# Editing a nanobody against a CULT domain-containing protein

The target is a CULT domain-containing protein from Desulfobacterales: MLNSFVEDETEDNLSDQEEYIFCRQCHNMITTPAERIEVRGSHRHTFANPHGIVFEIGCFRTVKGCGHAGPVSTDFSWFSGFSWRIAVCIKCLTHLGWLFASPDQGHFHGLILDRLITQ

The starting nanobody, numbered sequentially along its chain: QVQLQESGGGLVQAGGSLRLSCAASGTTFSSILAGWYRQAPGKERELVAGIAEGGSTKYADSVKSRFTISRDNAKNTVYLQMNSLKPEDTAVYYCAALFMREYYIEYWGQGTQVTVSS

Structure prediction before any mutation:
């Protein structure tokens, strides 16, 4: 598994978007409200990890401001059939959430909502 | 429980060098991502340098070419070599790390003061 930082070499043209979603820590642009999706019937989910830490996440289709760290895992996945990989802000490396992927169901990001700011 | 212990801070004259260390205890696993952050009075905390398990590194523009992050997995320690120090580098420096088997708990050290005098 290659652990590397991903440079954001292409920014999509978001000329019609008036709002953006930023990393709360460093204000790097992460995604947009238009990328919100529902997974398993909801955009928002509240989950606990195995250590009892609770996260409120939002589900997003396209996320360009994140890099990914560590190996792919299926351990304790909150979404049955999806593997996960840690997602961090590409600028400040703050842990922002997870990339969830499935061979049959595609992929999405679950982003920790209190680590984001919409402006 | 994982603990991160920073060392190597102190007072140094401009142009000088320091090496910070961040030793992890309470685990036998290397971090999947570790980094050094700094916070100067009245400023937000900012990333200085980061290093991934595979060896990839990232640096703030203000420290490129002067600072080098490295790791020794056998000692479970992350280093920040700081050369050509400037008064603007004065801050509390913190290390932070993510460990895979801790399932996304980000651990932070207590911070070490670096003061660069002119």
């Amino acid at each position: 598994m290659l652990n590397s930082f991903v440079e954001d070499e292409t920014e999509d043209n978001l000329s019609d978007q008036e709002e953006y979603i930023f990393c709360r820590q460093c204000h790097n642009m992460i995604t947009t409200p238009a990328e919100r999706i529902e997974v398993r019937g909801s955009h928002r989910h509240t989950f606990a990890n195995p250590h009892g830490i609770v996260f409120e996440i939002g589900c997003f289709r396209t996320v360009k401001g994140c890099g990914h760290a560590g190996p792919v895992s299926t351990d304790f996945s909150w979404f049955s059939g999806f593997s996960w990989r840690i997602a961090v802000c590409i600028k400040c490396l703050t842990h922002l959430g997870w990339l969830f992927a499935s061979p049959d169901q595609g992929h999405f990001h679950g982003l920790i909502l209190d680590r984001l700011i919409t402006q | 429980q994982v603990q991160l212990q920073e060392s190597g801070g102190g007072l140094v004259q401009a142009g000088g060098s320091l090496r910070l260390s961040c030793a992890a205890s309470g685990t036998t696993f290397s971090s999947i991502l570790a980094g050094w952050y700094r916070q100067a009075p009245g400023k937000e905390r900012e990333l200085v340098a980061g290093i991934a398990e595979g060896g990839s590194t990232k640096y703030a523009d203000s420290v490129k070419s002067r600072f080098t992050i490295s790791r020794d997995n056998a000692k479970n320690t992350v280093y920040l070599q700081m050369n050509s120090l400037k008064p603007e580098d004065t801050a509390v420096y913190y290390c932070a790390a993510l460990f895979m088997r801790e399932y996304y708990i980000e651990y932070w050290g207590q911070g070490t003061q670096v003061t660069v005098s002119s």

Every structure and binding outcome here comes from computation, and none has been measured.

## Mutant 1: positions 52 and 105

The edits are A to F at position 52 in CDR2 and I to V at position 105 in CDR3. The alanine has no lasting contact, while the isoleucine touches target H51 and I53.

Predicted affinity increases, and both edits are kept. The phenylalanine rests against target A69 and L93, and the valine retains only H51. The added hydrophobic contact may explain the gain, though neither edit is tested alone.

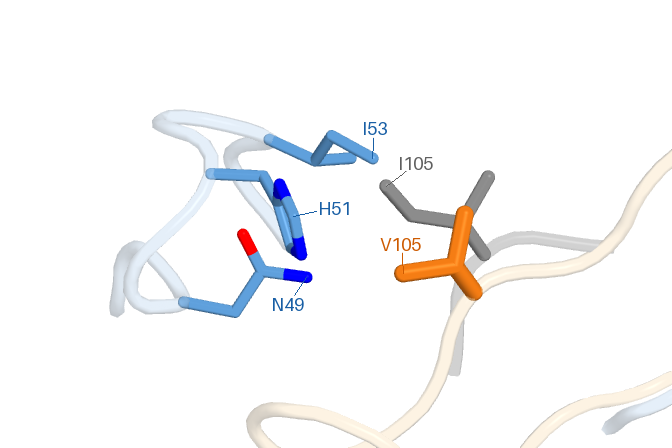
I to V at position 105 (old side chain gray, new orange), beside target N49, H51 and I53 (blue). Dashes in these pictures mark polar contacts in a single prediction; the description keeps to bonds found in a majority of the models.

## Mutant 2: positions 53 and 102

Next come E to N at position 53 (CDR2) and E to L at position 102 (CDR3). The first glutamate grazes target G70 and P71; the second touches P50 and hydrogen-bonds to H51.

The pair is expected to hurt and is dropped. The asparagine skims target G70, and the leucine touches H51. Losing the hydrogen bond is a plausible cause.

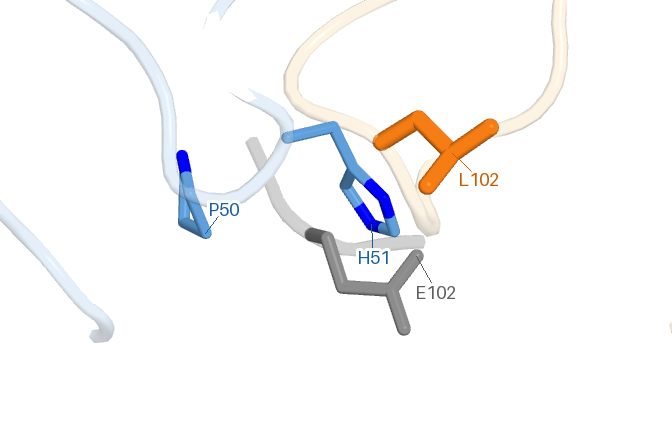
E to L at position 102, with target P50 and H51.

## Mutant 3: positions 104 and 105

This mutant has Y to S at position 104 and V to L at position 105, both in CDR3. The tyrosine contacts target F55, H95 and W98 and hydrogen-bonds to R115; the valine touches H51.

It is predicted to bind better and becomes the best design so far. The serine hydrogen-bonds to target H95 and, through its backbone, N49, while the leucine stays on H51. A smaller residue at 104 may let the loop settle closer.

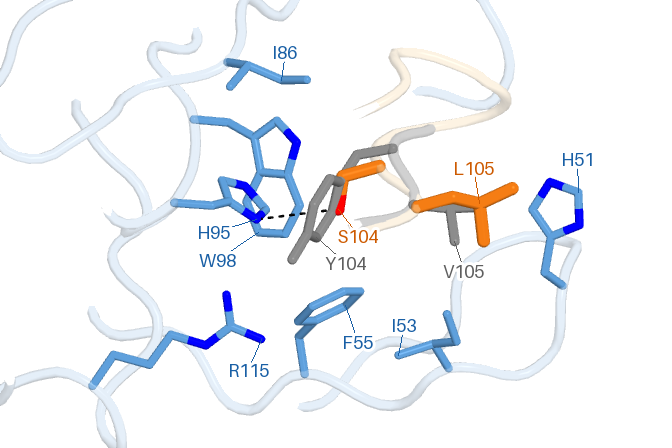
Y to S at position 104 and V to L at position 105, near target H51, F55 and H95.

## Mutant 4: positions 33 and 105

L to Q at position 33 (CDR1) accompanies L to A at position 105. These leucines touch target L93 and H51, respectively.

Predicted affinity decreases sharply, so both leucines stay. The glutamine hydrogen-bonds to the backbone of target L93 and the alanine still reaches H51. However, binder I32 loses target A69, G70 and I86, which suggests CDR1 has shifted.

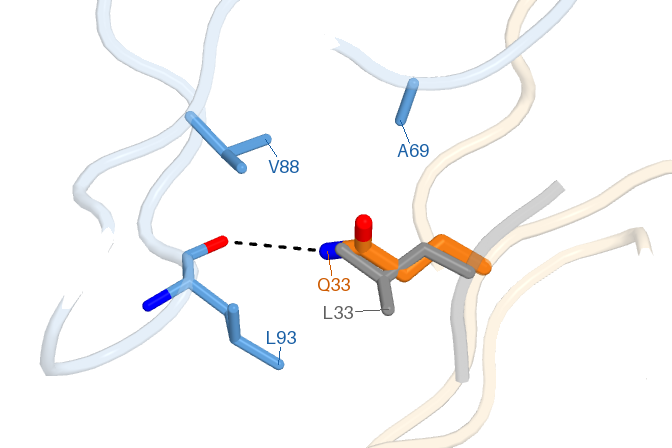
L to Q at position 33, with target A69, V88 and L93.

## Mutant 5: positions 32 and 103

The edits are I to F at position 32 (CDR1) and Y to R at position 103 (CDR3). The isoleucine covers target A69, G70 and I86. The tyrosine fills an aromatic pocket that includes target W78, W84, W98 and F100, hydrogen-bonding to the backbones of F76 and W78.

This is predicted to destabilize the complex greatly and is discarded. The phenylalanine touches only target G70, perhaps because its ring fits poorly. The arginine occupies the pocket without the tyrosine's hydrogen bonds, though its backbone bonds to target W98.

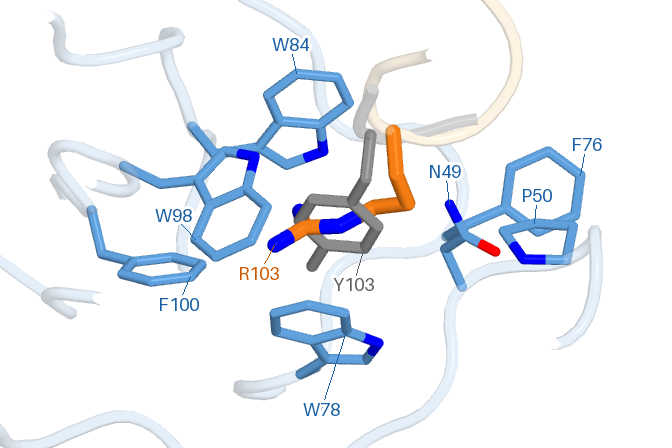
Y to R at position 103, among target W78, W84 and W98.

## Mutant 6: positions 32 and 103

Now I to V at position 32 joins Y to R at position 103, replacing the same isoleucine by target I86 and the same pocket tyrosine.

Predicted affinity is essentially unchanged, and neither edit is kept. The valine touches only target G70, and the arginine again sits among the tryptophans. Only position 32 differs from mutant 5, so phenylalanine is the costlier residue there, probably through its bulk.

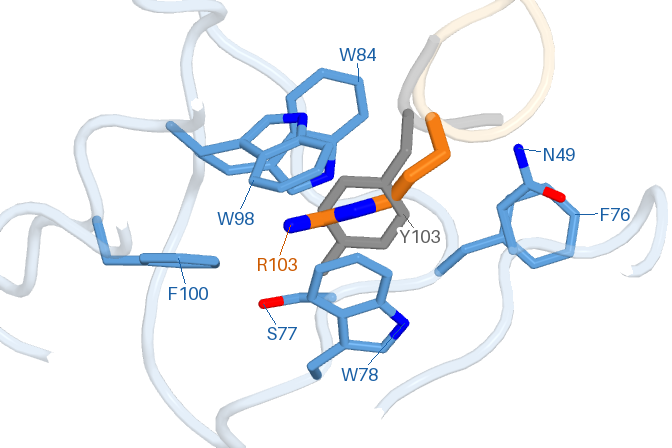
Y to R at position 103, with target N49, W78, W84 and W98.

## Mutant 7: positions 100 and 105

M to E at position 100 (CDR3) comes with L to F at position 105. The methionine lies against target P71, S73, W84 and I86, and the leucine against H51.

The edits are expected to reduce affinity substantially and are set aside. The glutamate keeps only target P71, the phenylalanine adds I53, and binder S104 loses its bond to target N49. A charge may be unwelcome on the methionine's mostly nonpolar patch.

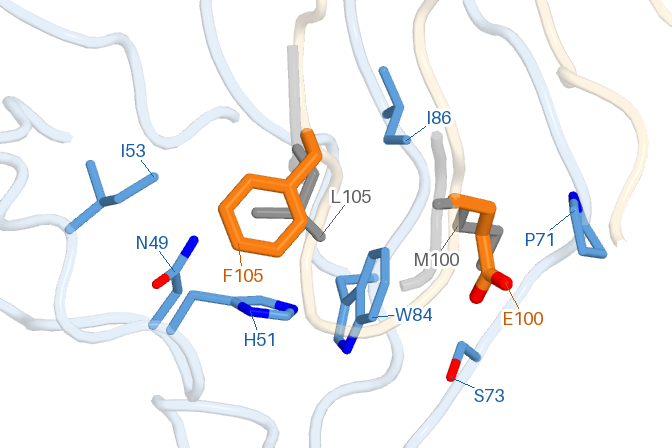
M to E at position 100 and L to F at position 105, near target H51, P71 and W84.

## Mutant 8: positions 100 and 103

Here the edits are M to N at position 100 and Y to N at position 103. The methionine spans the patch around target P71 and W84, and the tyrosine fills the aromatic pocket.

Predicted affinity increases greatly, making this the best design so far. Binder N100 touches just target W84. Binder N103 contacts target N49, W78 and W98, with a hydrogen bond from its side chain to the F76 backbone and another from its backbone to W98. A compact amide may suit the pocket's polar groups, though either edit could drive the gain.

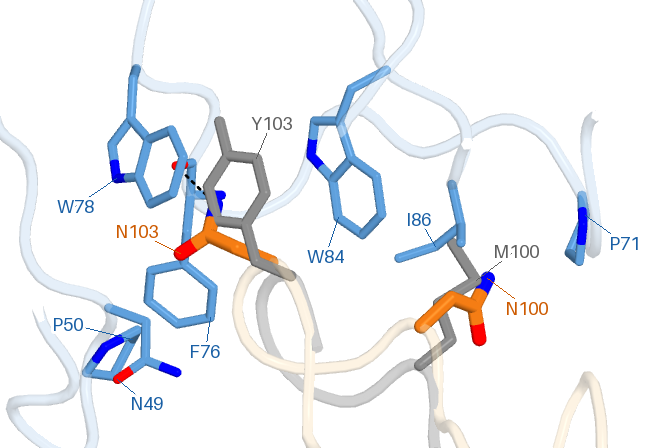
M to N at position 100 and Y to N at position 103, with target F76, W78 and W84.

## Mutant 9: positions 33 and 104

L to H at position 33 is paired with S to I at position 104. The leucine touches target L93, and the serine's backbone bonds to N49.

The mutant is predicted to bind far worse and is dropped. Its modelled placement is too uncertain for contacts to explain why.

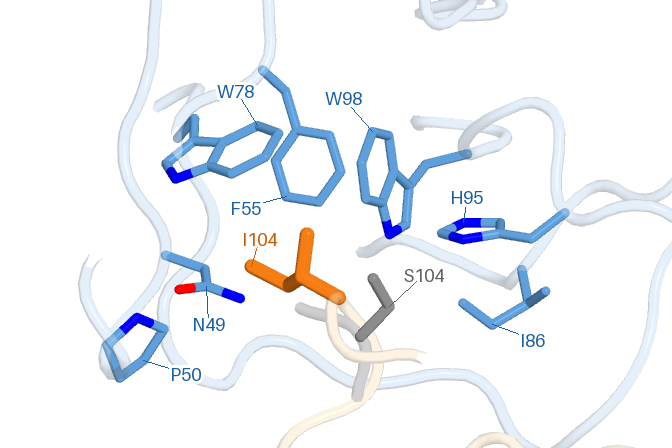
S to I at position 104, near target N49, H95 and W98.

## Mutant 10: positions 100 and 104

The edits are N to L at position 100, which touches target W84, and S to G at position 104, which bonds to target N49.

They are expected to hurt considerably and are not kept. The leucine adds target P71, but the glycine loses the N49 bond, and binder E106 loses its salt bridge to target R115. Glycine's flexibility may loosen the loop.

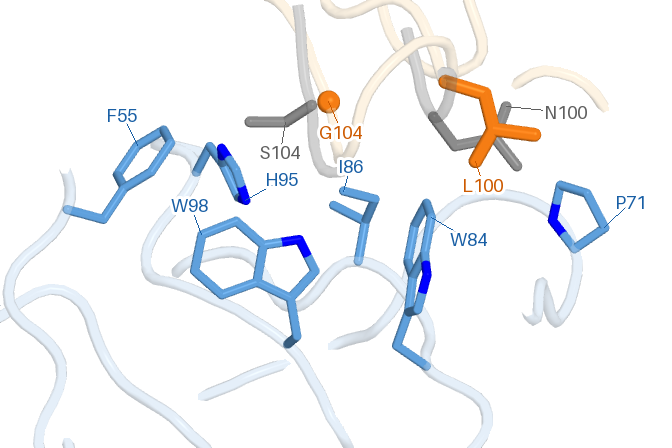
N to L at position 100 and S to G at position 104, with target P71, W84 and H95.

## Mutant 11: positions 32 and 103

This mutant combines I to E at position 32 with N to I at position 103. The original isoleucine covers target A69, G70 and I86; the asparagine bonds to F76 and W98.

Predicted affinity decreases, and both edits are discarded. The glutamate retains only target G70, and the new isoleucine enters the pocket without either hydrogen bond. Both losses could contribute.

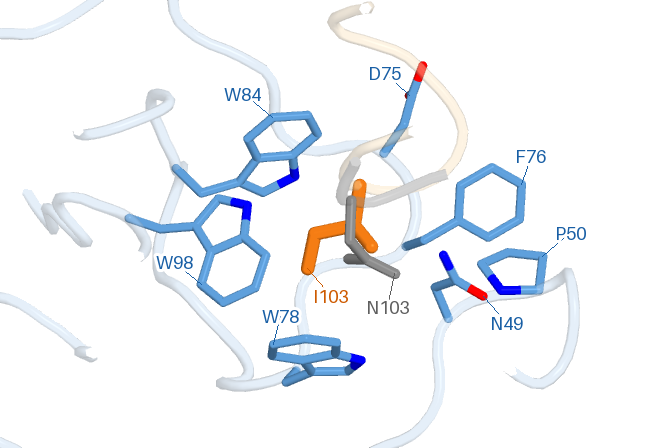
N to I at position 103, among target F76, W78 and W98.

## Mutant 12: positions 98 and 100

L to I at position 98 (CDR3) joins N to K at position 100. The old residues touch target H95 and W84, respectively.

A large decrease in predicted affinity rules the pair out. The isoleucine adds target I86, but the lysine finds no stable partner. Binder N103 and S104 lose their bonds to target F76 and N49, suggesting a displaced loop.

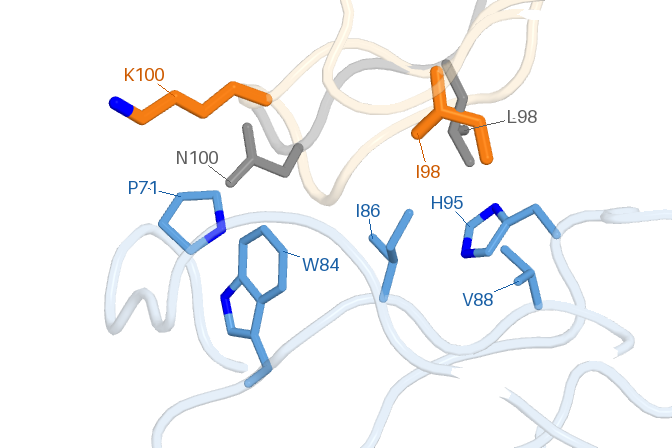
L to I at position 98 and N to K at position 100, near target W84, I86 and H95.

## Mutant 13: positions 102 and 106

These CDR3 edits are E to F at position 102 and E to Q at position 106. The first glutamate hydrogen-bonds to target H51 and N49; the second forms the salt bridge with R115.

Together they are predicted to destabilize the complex strongly, so the glutamates stay. The phenylalanine spreads over target P50, D75, F76 and W84, while the glutamine only brushes the surface. The added packing apparently cannot repay the lost H51 bond, salt bridge and contacts elsewhere.

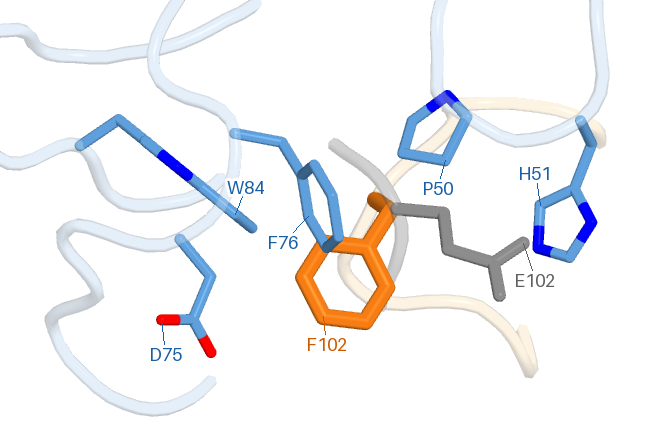
E to F at position 102, with target P50, H51, F76 and W84.

## Mutant 14: positions 32 and 100

I to L at position 32 comes with N to L at position 100. The isoleucine touches target A69, G70 and I86, and the asparagine touches W84.

Predicted affinity decreases steeply, and neither edit survives. Binder L32 keeps the same partners and L100 adds target P71 and I86. Yet binder E102 loses its backbone bond and N103 both pocket bonds, which probably outweighs the extra packing.

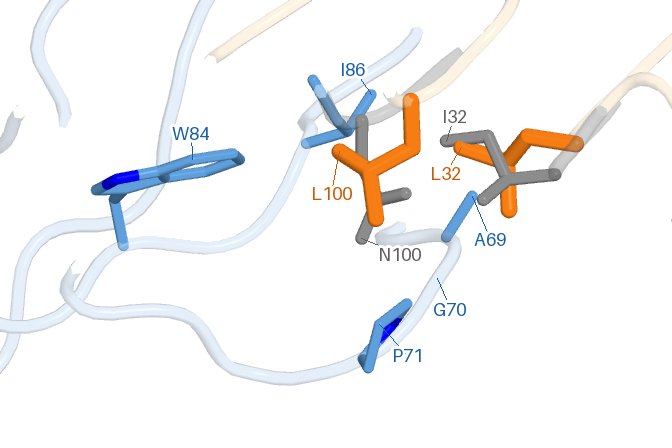
I to L at position 32 and N to L at position 100, near target A69, P71 and I86.

## Mutant 15: positions 102 and 103

The edits are E to P at position 102 and N to R at position 103. The glutamate bonds to target N49 and H51, the asparagine to F76 and W98.

This mutant is predicted to bind much worse and is set aside. The arginine keeps the bond to target F76 but not W98. Proline, lacking a backbone NH and a polar side chain, makes neither of the glutamate's bonds, a likely part of the cost.

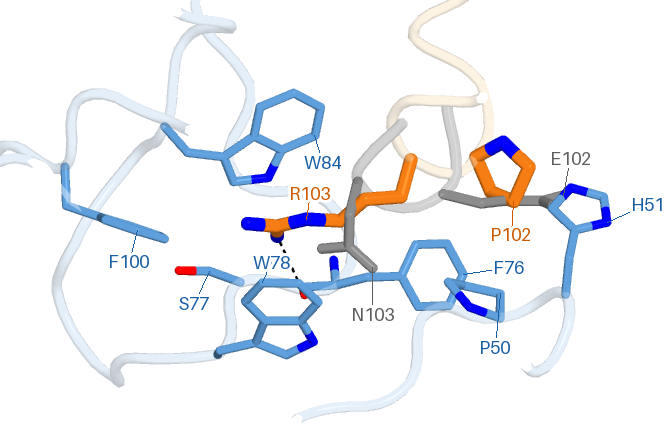
E to P at position 102 and N to R at position 103, with target H51, F76 and W78.

## Mutant 16: positions 104 and 105

S to K at position 104 accompanies L to F at position 105. The serine bonds to target N49, and the leucine rests on H51.

The pair is expected to reduce affinity greatly and is dropped. The phenylalanine keeps target H51, but the lysine only grazes N49 and H95, and binder E102 and N103 lose hydrogen bonds. A long side chain at 104 may unseat its neighbors.

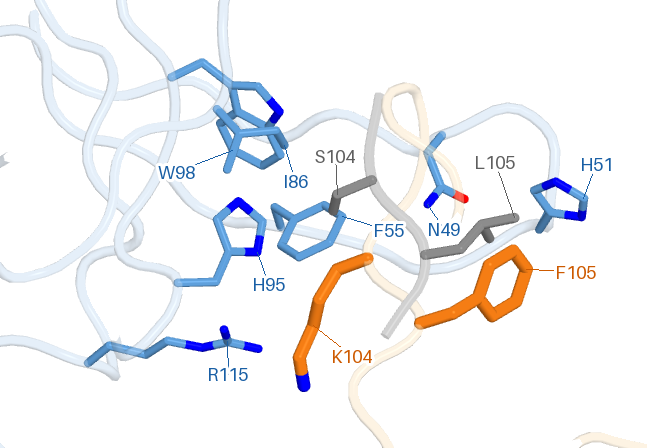
S to K at position 104 and L to F at position 105, near target N49, H51 and H95.

## Mutant 17: positions 32 and 98

I to Y at position 32 is combined with L to W at position 98. The isoleucine covers target A69, G70 and I86; the leucine touches H95.

Predicted affinity decreases sharply, and the edits are discarded. The tyrosine reaches only target G70 and the tryptophan only H95, while binder E102 and N103 each lose a hydrogen bond. The larger rings may crowd the interface.

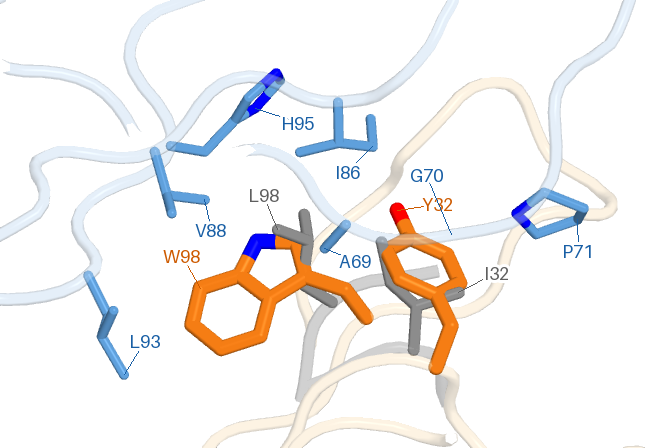
I to Y at position 32 and L to W at position 98, with target G70, I86 and H95.

## What this target wants

The best design overall is mutant 8, predicted to bind far better than the start, with a confidently modelled interface: QVQLQESGGGLVQAGGSLRLSCAASGTTFSSILAGWYRQAPGKERELVAGIFEGGSTKYADSVKSRFTISRDNAKNTVYLQMNSLKPEDTAVYYCAALFNRENSLEYWGQGTQVTVSS

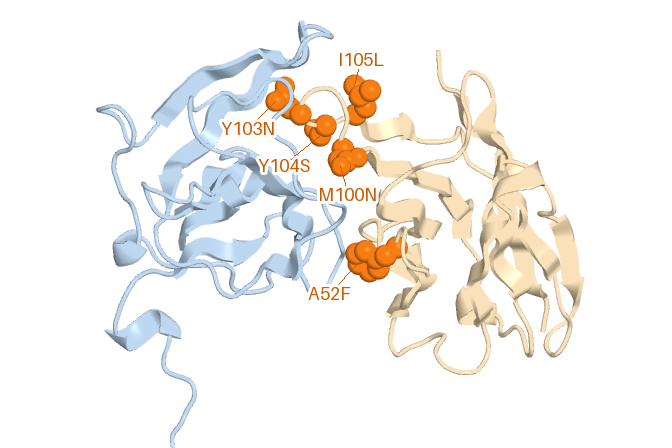
The final complex, with the target pale blue, the binder pale orange and the changed side chains as orange spheres.

The predictions favor a CDR3 anchored by hydrogen bonds. That means a compact amide at 103 in the target's tryptophan pocket, asparagine at 100 beside target W84, and a small serine at 104 whose backbone reaches target N49. Glutamates at 102 and 106 pair with target H51 and R115.

Around that core, they favor medium-sized aliphatic residues at binder positions 32, 33, 98 and 105, and phenylalanine at 52 against target A69 and L93. The binder's unedited Y37, L47 and K58 hold the target loop from I90 to L93, while its R45 bonds to target Q25.

They disfavor aromatic rings at 32, a charge or leucine at 100, glycine or larger side chains at 104, and trading CDR3 hydrogen bonds for more hydrophobic contact. Because the edits come in pairs, most of these single-position preferences remain inferences.